Shaping a minibinder for a probable L-asparaginase

The target is the probable L-asparaginase (ansA) of Deinococcus radiodurans. The site considered here is made up of helices near the end of its chain and the loops around them.

Target sequence: MPASLPRLALIHTGGTIASRPSPDGRGLTPQTPPALPGLEGVQVSEHQPFNLPSPHVTPAHMQQLAHLIEQLAGGHDAVVVTHGTDTLEETAFFLHLCLPAGLPVVLTGSMRHAEEVSWDGPGNLLDAAQVALCPQTAGRGPLVVFGGDIFDARTVTKVHTSAVDAFGGYPGPIGRIDRTAAGPQVHYFARPEPRPTFRPVTLERRVEILYAYAGWQGEGYAGALERADGLVIAALGTGNLPPELLPLIAATDKPVVLATRTHAGPILPVYGYAGGGATLVEAGAIPASFLNAHKARLLLLVLLNLGASREDIRRVFTQGVF

The starting design is an 80-residue minibinder: SKVTIELRVDSPEEARKIFWEIIFLAYKYGAEVEIYIRNGKVTFTIEVNDPEEAERIAEEIKKLAEELGLKVEVEVREKE

Predicted starting complex, target first:
Amino acid sequence: MPASLPRLALIHTGGTIASRPSPDGRGLTPQTPPALPGLEGVQVSEHQPFNLPSPHVTPAHMQQLAHLIEQLAGGHDAVVVTHGTDTLEETAFFLHLCLPAGLPVVLTGSMRHAEEVSWDGPGNLLDAAQVALCPQTAGRGPLVVFGGDIFDARTVTKVHTSAVDAFGGYPGPIGRIDRTAAGPQVHYFARPEPRPTFRPVTLERRVEILYAYAGWQGEGYAGALERADGLVIAALGTGNLPPELLPLIAATDKPVVLATRTHAGPILPVYGYAGGGATLVEAGAIPASFLNAHKARLLLLVLLNLGASREDIRRVFTQGVF
Amino acid sequence: SKVTIELRVDSPEEARKIFWEIIFLAYKYGAEVEIYIRNGKVTFTIEVNDPEEAERIAEEIKKLAEELGLKVEVEVREKE
Repeated sequence: MPASLPRLALIHTGGTIASRPSPDGRGLTPQTPPALPGLEGVQVSEHQPFNLPSPHVTPAHMQQLAHLIEQLAGGHDAVVVTHGTDTLEETAFFLHLCLPAGLPVVLTGSMRHAEEVSWDGPGNLLDAAQVALCPQTAGRGPLVVFGGDIFDARTVTKVHTSAVDAFGGYPGPIGRIDRTAAGPQVHYFARPEPRPTFRPVTLERRVEILYAYAGWQGEGYAGALERADGLVIAALGTGNLPPELLPLIAATDKPVVLATRTHAGPILPVYGYAGGGATLVEAGAIPASFLNAHKARLLLLVLLNLGASREDIRRVFTQGVF
Repeated sequence: SKVTIELRVDSPEEARKIFWEIIFLAYKYGAEVEIYIRNGKVTFTIEVNDPEEAERIAEEIKKLAEELGLKVEVEVREKE
């Protein structure tokens, strides 16, 4: 007997890919997502755990999605998730942290809606499905597919507010999909990397983000620290802050993670002036490696909910164990 | 041909003493690790492709548990 057809779970969560202009002219409203075009010989199941614009998605929704994906794993060969683009990269990273790498999971969305000329939903959706079913995708963890590029969940970010080619990140895509007469061709530029799977039971811990700017004297720091179990600061350049932050960071045993407000590049704690990154790390701040502030927040949130000590958190971030 | 190392710890409290060391050990070997609770015990599952590597990891886990004063069960199984 022939082998069974590949089984793909298609999970819809909302976003522009699932939206149309409302009849009353008030803007985009949720609608039925498009059918998966041109994917023959695949058994598709469809699921919709929620239908939200991505600014409304929370870590609790991301955990709900992770649980659904784990429930589907025994019955499927791959998963595709449609998601709004504003927080897609956060959901992708959360799934990267909290799902084992074996089952392919690919997230995508669209910058245009179905009534726009040359809308990108069907192409992104087909590309995502074909990448998810590609044998070389297994073991890579959750990926983002957008505009034919394949991105690692750790590094992908939305880099433009409105361009169809809105996703990028440092160092860039890890692969590409192209369609040919012989079928899809998926090419990866990097090999899979092993990493732990984190399984927090709850997400009740609190992590806040502060944003550094010229002339910031630490406004909001004390209140945020009091409310939160840990902080992320989007710092300047390679991880530098105004001098007023140095004694504040030194005074707490709560984790304070330094990410950068810069587009790309790691935290490099090399500056020795008061508030320079070297002084902040010496005082106990934790460099976020290559993670941007909102991904660093998700990692810190997961680690805090697992009961990690400040030193354990430092080891995870600095050794790249994610 | 996957090989699984299971480490079972009697309680979450004891598991916390070794938890991050198991994470970092698995990372050292490029191994996947999962953690879950069954019947009040905590199980760490580590997966590798090489049986010799699995035996080395199992021995390192036993040594680490001894250093921390923990009583643990360690089992190595081949997946089919």

All the structures and binding effects described here are computed, and none has been measured. In each trial, a script makes one or more replacements in the running best, and the result is compared with that design. Replacements always refer to the binder.

Trial 1. F19L and I23F in the first helix are combined with I35V in the second strand. Predicted affinity stays as poor as at the start. All three exchange one hydrophobic side chain for another of a different size. Neither this variant nor the starting design can be placed reliably on the target, so there are no contacts to compare, and the start remains the running best.

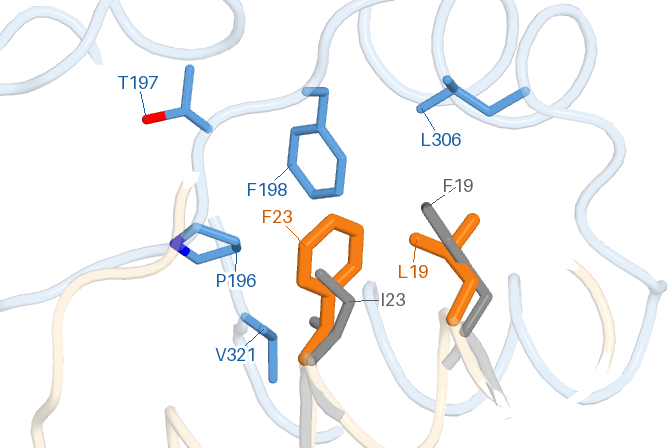
Binder replacements I23F and F19L with target P196, F198, L306 and V321, showing old side chains in gray, new ones in orange and target residues in blue. Each close-up shows one of several predicted models, with close polar atoms joined by dashes; only those that persist from model to model count as bonds in the text.

Trial 2. Y27P goes into the first helix, and G30W and A31F into the loop after it. The predicted binding is no better. Proline tends to disrupt a helix, while the loop replacements add large aromatic surfaces, but without a dependable model of the complex their effects cannot be traced. None is kept.

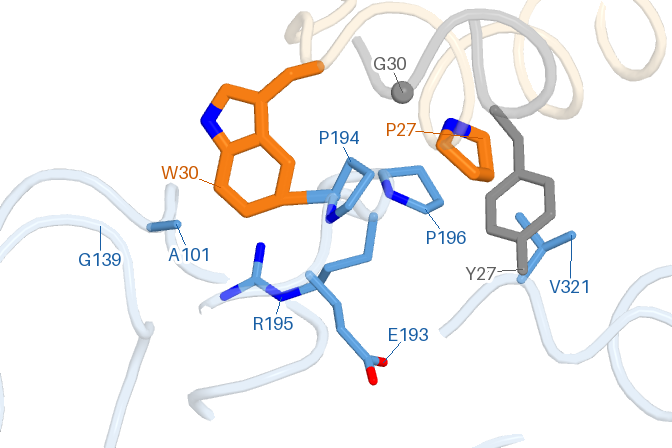
Binder replacements Y27P and G30W, shown with target residues including P194, R195, P196 and V321.

Trial 3. I23F in the first helix accompanies E32W, V33S and E34D along the second strand. Predicted affinity is unchanged and still poor. The strand gains a bulky ring, a hydroxyl group and a shorter acid, yet the binder finds no well-defined position on the target. The starting design is retained.

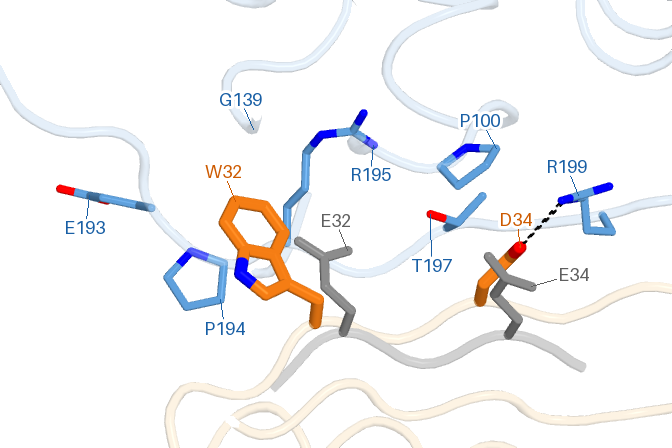
Binder replacements E32W and E34D, with target residues including P100, P194, T197 and R199.

Trial 4. The replacements are E6T in the first strand, F19L in the first helix, I35F in the second strand, and T45W and E47R in the third. Predicted affinity increases greatly. The binder now has a defined position, in which F35 lies against target R199 and hydrogen-bonds to it through the binder's backbone, while L19 grazes target L306. An aromatic ring is a reasonable partner for arginine's long, flat-ended side chain. Binder T6, W45 and R47 make no lasting contact, though they could influence the fold. No single replacement can take the credit, and F19L did not rescue the design in trial 1. All five enter the running best.

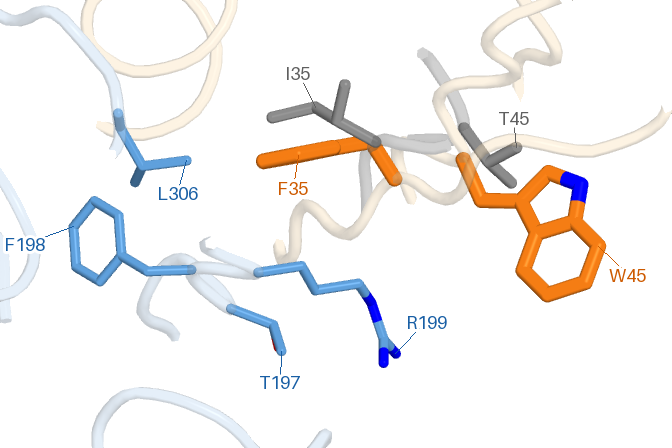
Binder replacements I35F and T45W, with target T197, F198, R199 and L306.

Trial 5. Y27Q in the first helix and G30Y in the loop join F35D and Y36E in the second strand. Together they are predicted to be damaging. Binder Q27 preserves the tyrosine's hydrogen bond to the backbone of target Q319 and its packing with V321, and binder Y30 sits more fully against target P194 than glycine did. On the strand, D35 keeps the backbone bond to target R199 but loses the packing, and E36 loses the tyrosine's light contact with it. Elsewhere, binder E34 gains target P100, E32 leaves P194, and E21 moves away from the like-charged D312. The strand changes suggest that rings suit R199 better than acids here, despite its positive charge, although their effect is not isolated. The set is dropped.

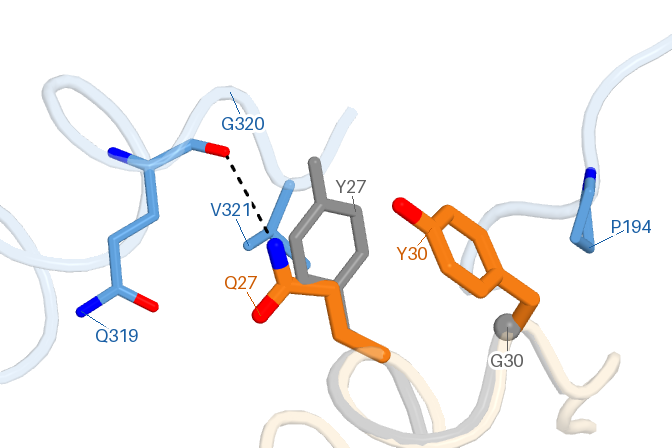
Binder replacements Y27Q and G30Y, with target P194, Q319, G320 and V321.

Trial 6. K28R in the first helix is paired with E32I in the second strand. Predicted affinity decreases sharply. Beforehand, binder E32 rests against target P194 and K28 has no stable partner; afterwards, the complex cannot be modelled reliably. Losing the glutamate may disturb the strand or the local charge balance, but the contacts do not explain so large a fall. Neither replacement is kept.

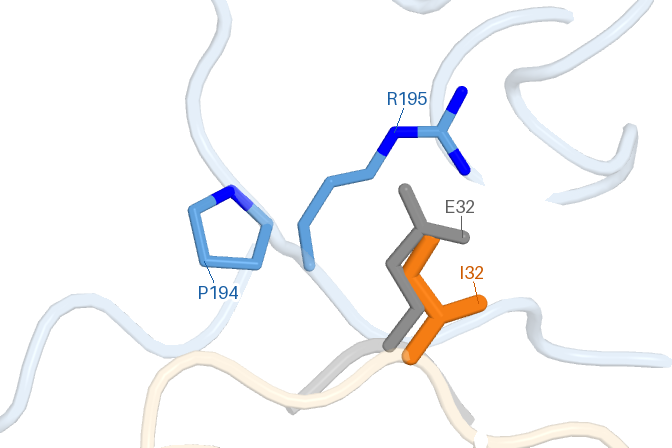
Binder replacement E32I, with target P194 and R195.

Trial 7. V33I in the second strand and T43V in the third are tried together, and predicted affinity decreases. Like the valine before it, binder I33 packs against target P196 and shares a backbone-to-backbone hydrogen bond with T197. Binder position 43 makes no consistent contact in either form. These unchanged contacts leave the loss unexplained, and the trial 4 design remains the running best.

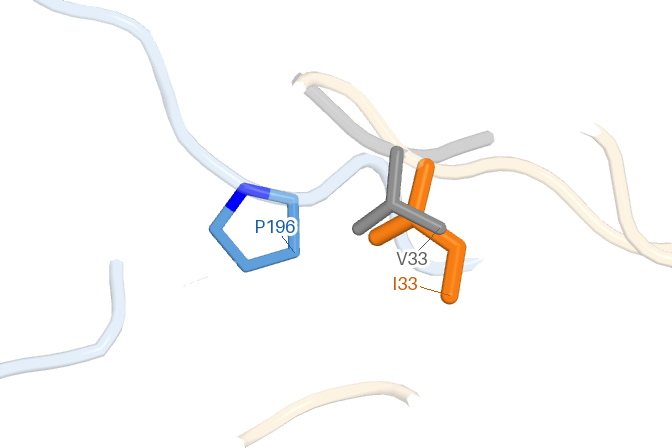
Binder replacement V33I, with target P196.

Trial 8. L19A in the first helix comes with I37L on the far side of binder Y36. The pair is predicted to be severely damaging. In the running best, binder L19 only brushes target L306, as I37 does V201, yet the variant has no reliable placement. Perhaps these side chains support the binder's own core, where shortening one or moving the branch of the other could distort the binding face. Both replacements are discarded.

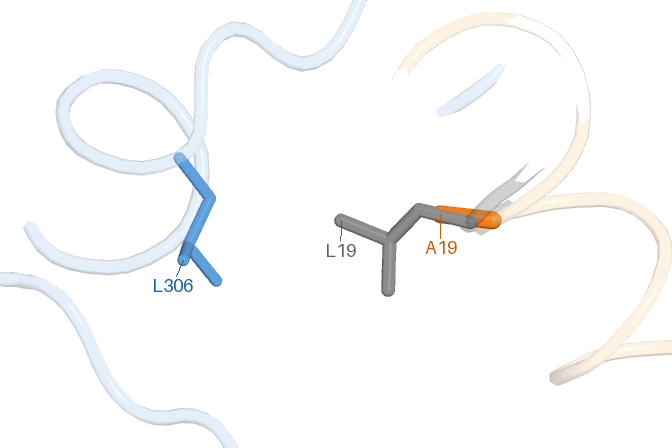
Binder replacement L19A, with target L306.

Trial 9. Y27W and K28E in the first helix are combined with the strand replacements V33I and T43V. Predicted affinity increases. Binder W27 gives up the tyrosine's hydrogen bond to target Q319, but its larger ring covers P196 and G320 as well as V321. Binder E28 just reaches the oppositely charged target R315, where lysine had no lasting contact. Contacts at positions 33 and 43 are unchanged, while binder E34 now meets target P100, and Y36 both packs against and hydrogen-bonds to target R199. Since the strand pair alone was unfavorable in trial 7, the gain probably comes from one or both helix replacements. All four are carried forward.

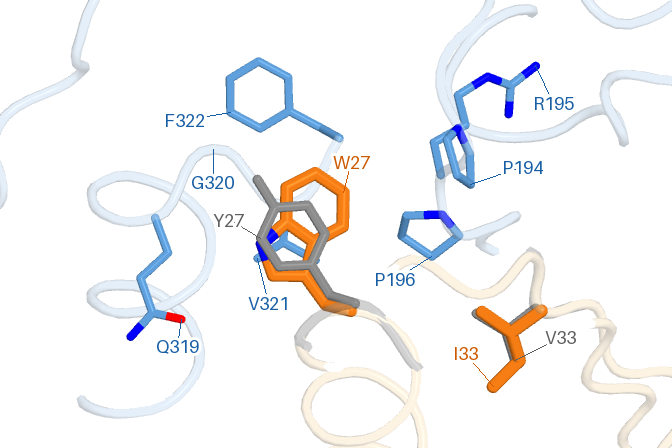
Binder replacements Y27W and V33I, with target residues including P196, Q319, G320 and V321.

Trial 10. I33V and E34Q in the second strand, together with K71E in a loop, are predicted to be advantageous. Binder V33 keeps the same contacts with target P196 and T197. Binder Q34 retains the packing against target P100, extends it to T197 and hydrogen-bonds to R199, showing that a neutral amide can engage this arginine in the model. Position 71 has no regular target contact before or after, and binder E32 loses its packing with target P194. The glutamine is a plausible contributor, but so is the return to valine, given trial 7. This variant becomes the running best.

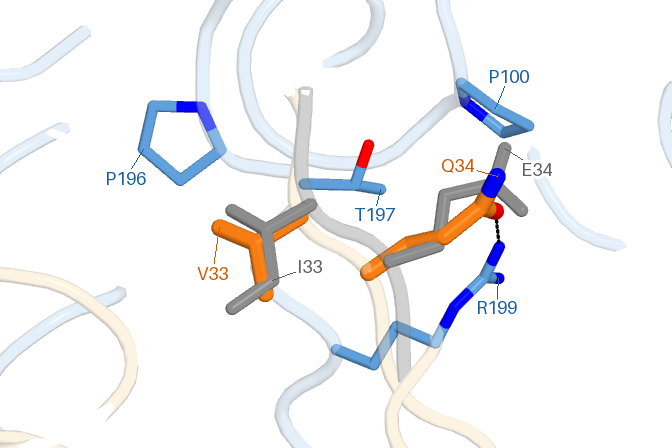
Binder replacements E34Q and I33V, with target P100, P196, T197 and R199.

Trial 11. F24Q, in the first helix, is the only replacement. It brings a large decrease in predicted affinity. The ring of binder F24 nestles among target D312, R315, V316 and V321, and with glutamine the binder no longer settles convincingly on the target. The likely reason is that the valines and the carbon portions of the charged residues form a patch that suits a broad nonpolar ring far better than a flexible amide. F24 stays.

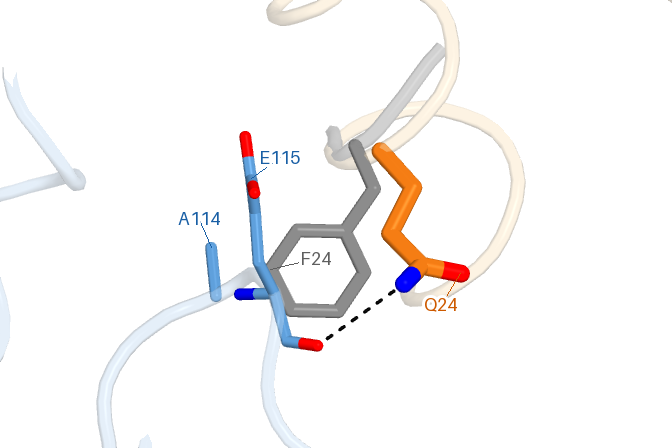
Binder replacement F24Q, with the old binder laid onto the new pose and target A114 and E115 drawn.

Trial 12. G30N, in the loop after the first helix, is predicted to be tolerated, with about the same affinity. The asparagine rests against target P194, which glycine only skimmed. Binder R16 also gains hydrogen bonds to the backbones of target L306 and G307, and packs with G307. These additions bring no evident benefit, perhaps because polar groups at the rim are already well served by water. The running best keeps G30.

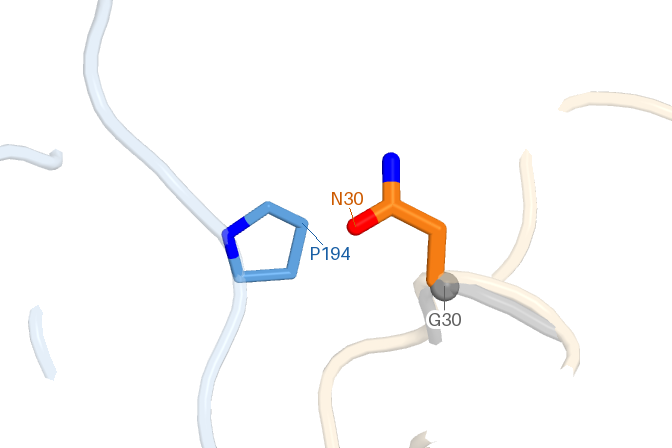
Binder replacement G30N, with target P194.

Trial 13. R8K in the first strand, E28R in the first helix and G30N in the loop leave predicted affinity essentially level. Binder position 8 has no stable contact either way, and N30 again meets target P194. E28R turns what is by now a salt bridge with target R315 into a meeting of like charges. However, binder E21 forms its own salt bridge to R315 and W20 gains packing with target V316, which may compensate. E21 also approaches the acidic target D312, and binder Q34 loses target P100. The replacements are not carried forward.

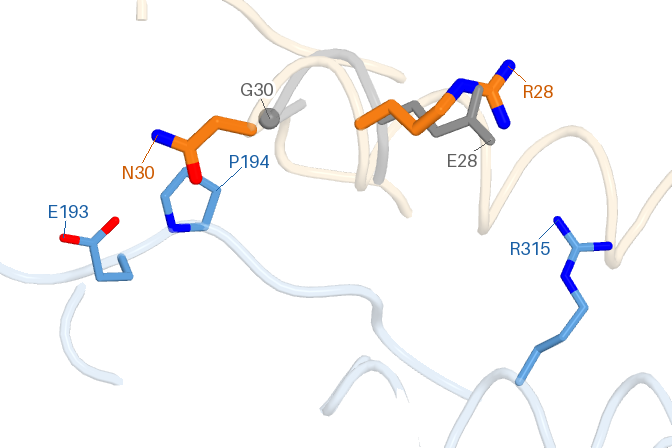
Binder replacements E28R and G30N, with target E193, P194 and R315.

Trial 14. With L7F in the first strand, predicted affinity increases. Neither leucine nor phenylalanine makes sustained contact with the target, so the interface offers no direct explanation. The larger ring may fill the binder's core better and steady its binding face. The replacement is kept.

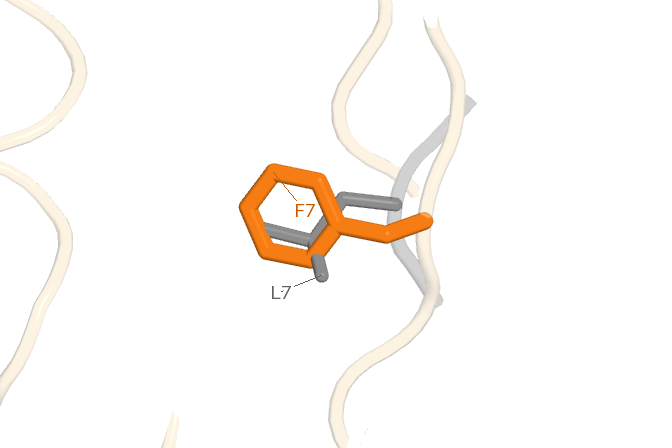
Binder replacement L7F, with no target residue close enough to be drawn.

The best design overall is that of trial 14, with a confidently modelled interface and far better predicted binding than the start. It carries E6T, L7F, F19L, Y27W, K28E, E34Q, I35F, T43V, T45W, E47R and K71E.

Final sequence: SKVTITFRVDSPEEARKILWEIIFLAWEYGAEVQFYIRNGKVVFWIRVNDPEEAERIAEEIKKLAEELGLEVEVEVREKE

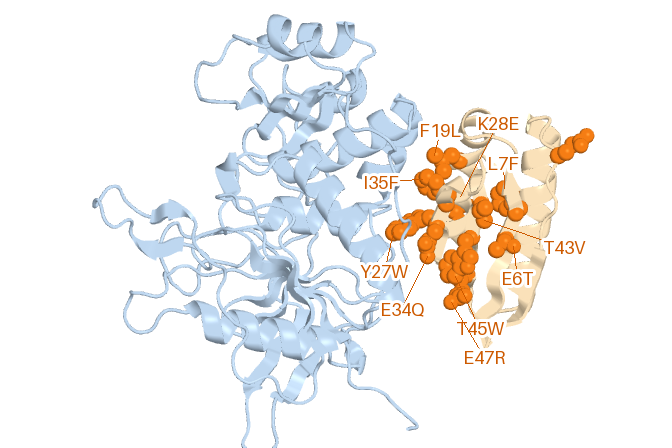
The final complex, with the target in pale blue, the binder in pale orange and side chains that differ from the start as orange spheres.

For this target, the predictions favor a binder that presents a hydrophobic helix beside a hydrogen-bonding strand. On the helix, W20 covers target F198, L303, L306, A308 and D312, and I23 meets target P196 and F198. Binder F24 fills the patch around target V316 and V321, while W27 spans target P196, G320 and V321. Large nonpolar side chains appear to suit this face, with the clearest evidence at position 24. Binder E28 adds a salt bridge to target R315, although that pairing seems replaceable.

On the strand, the backbones of binder V33 and F35 hydrogen-bond to target T197 and R199, respectively. The favored design has a compact valine at 33 against target P196, an amide at 34 reaching P100 and R199, and aromatic rings at 35 and 36 against R199, with F35 also covering target F198 and L306. Away from the interface, phenylalanine is preferred to leucine at binder position 7.

The predictions argue against a polar replacement such as F24Q. With less certainty, because the changes came in groups, they also discourage acids at binder positions 35 and 36, and the pairs K28R with E32I, V33I with T43V, and L19A with I37L.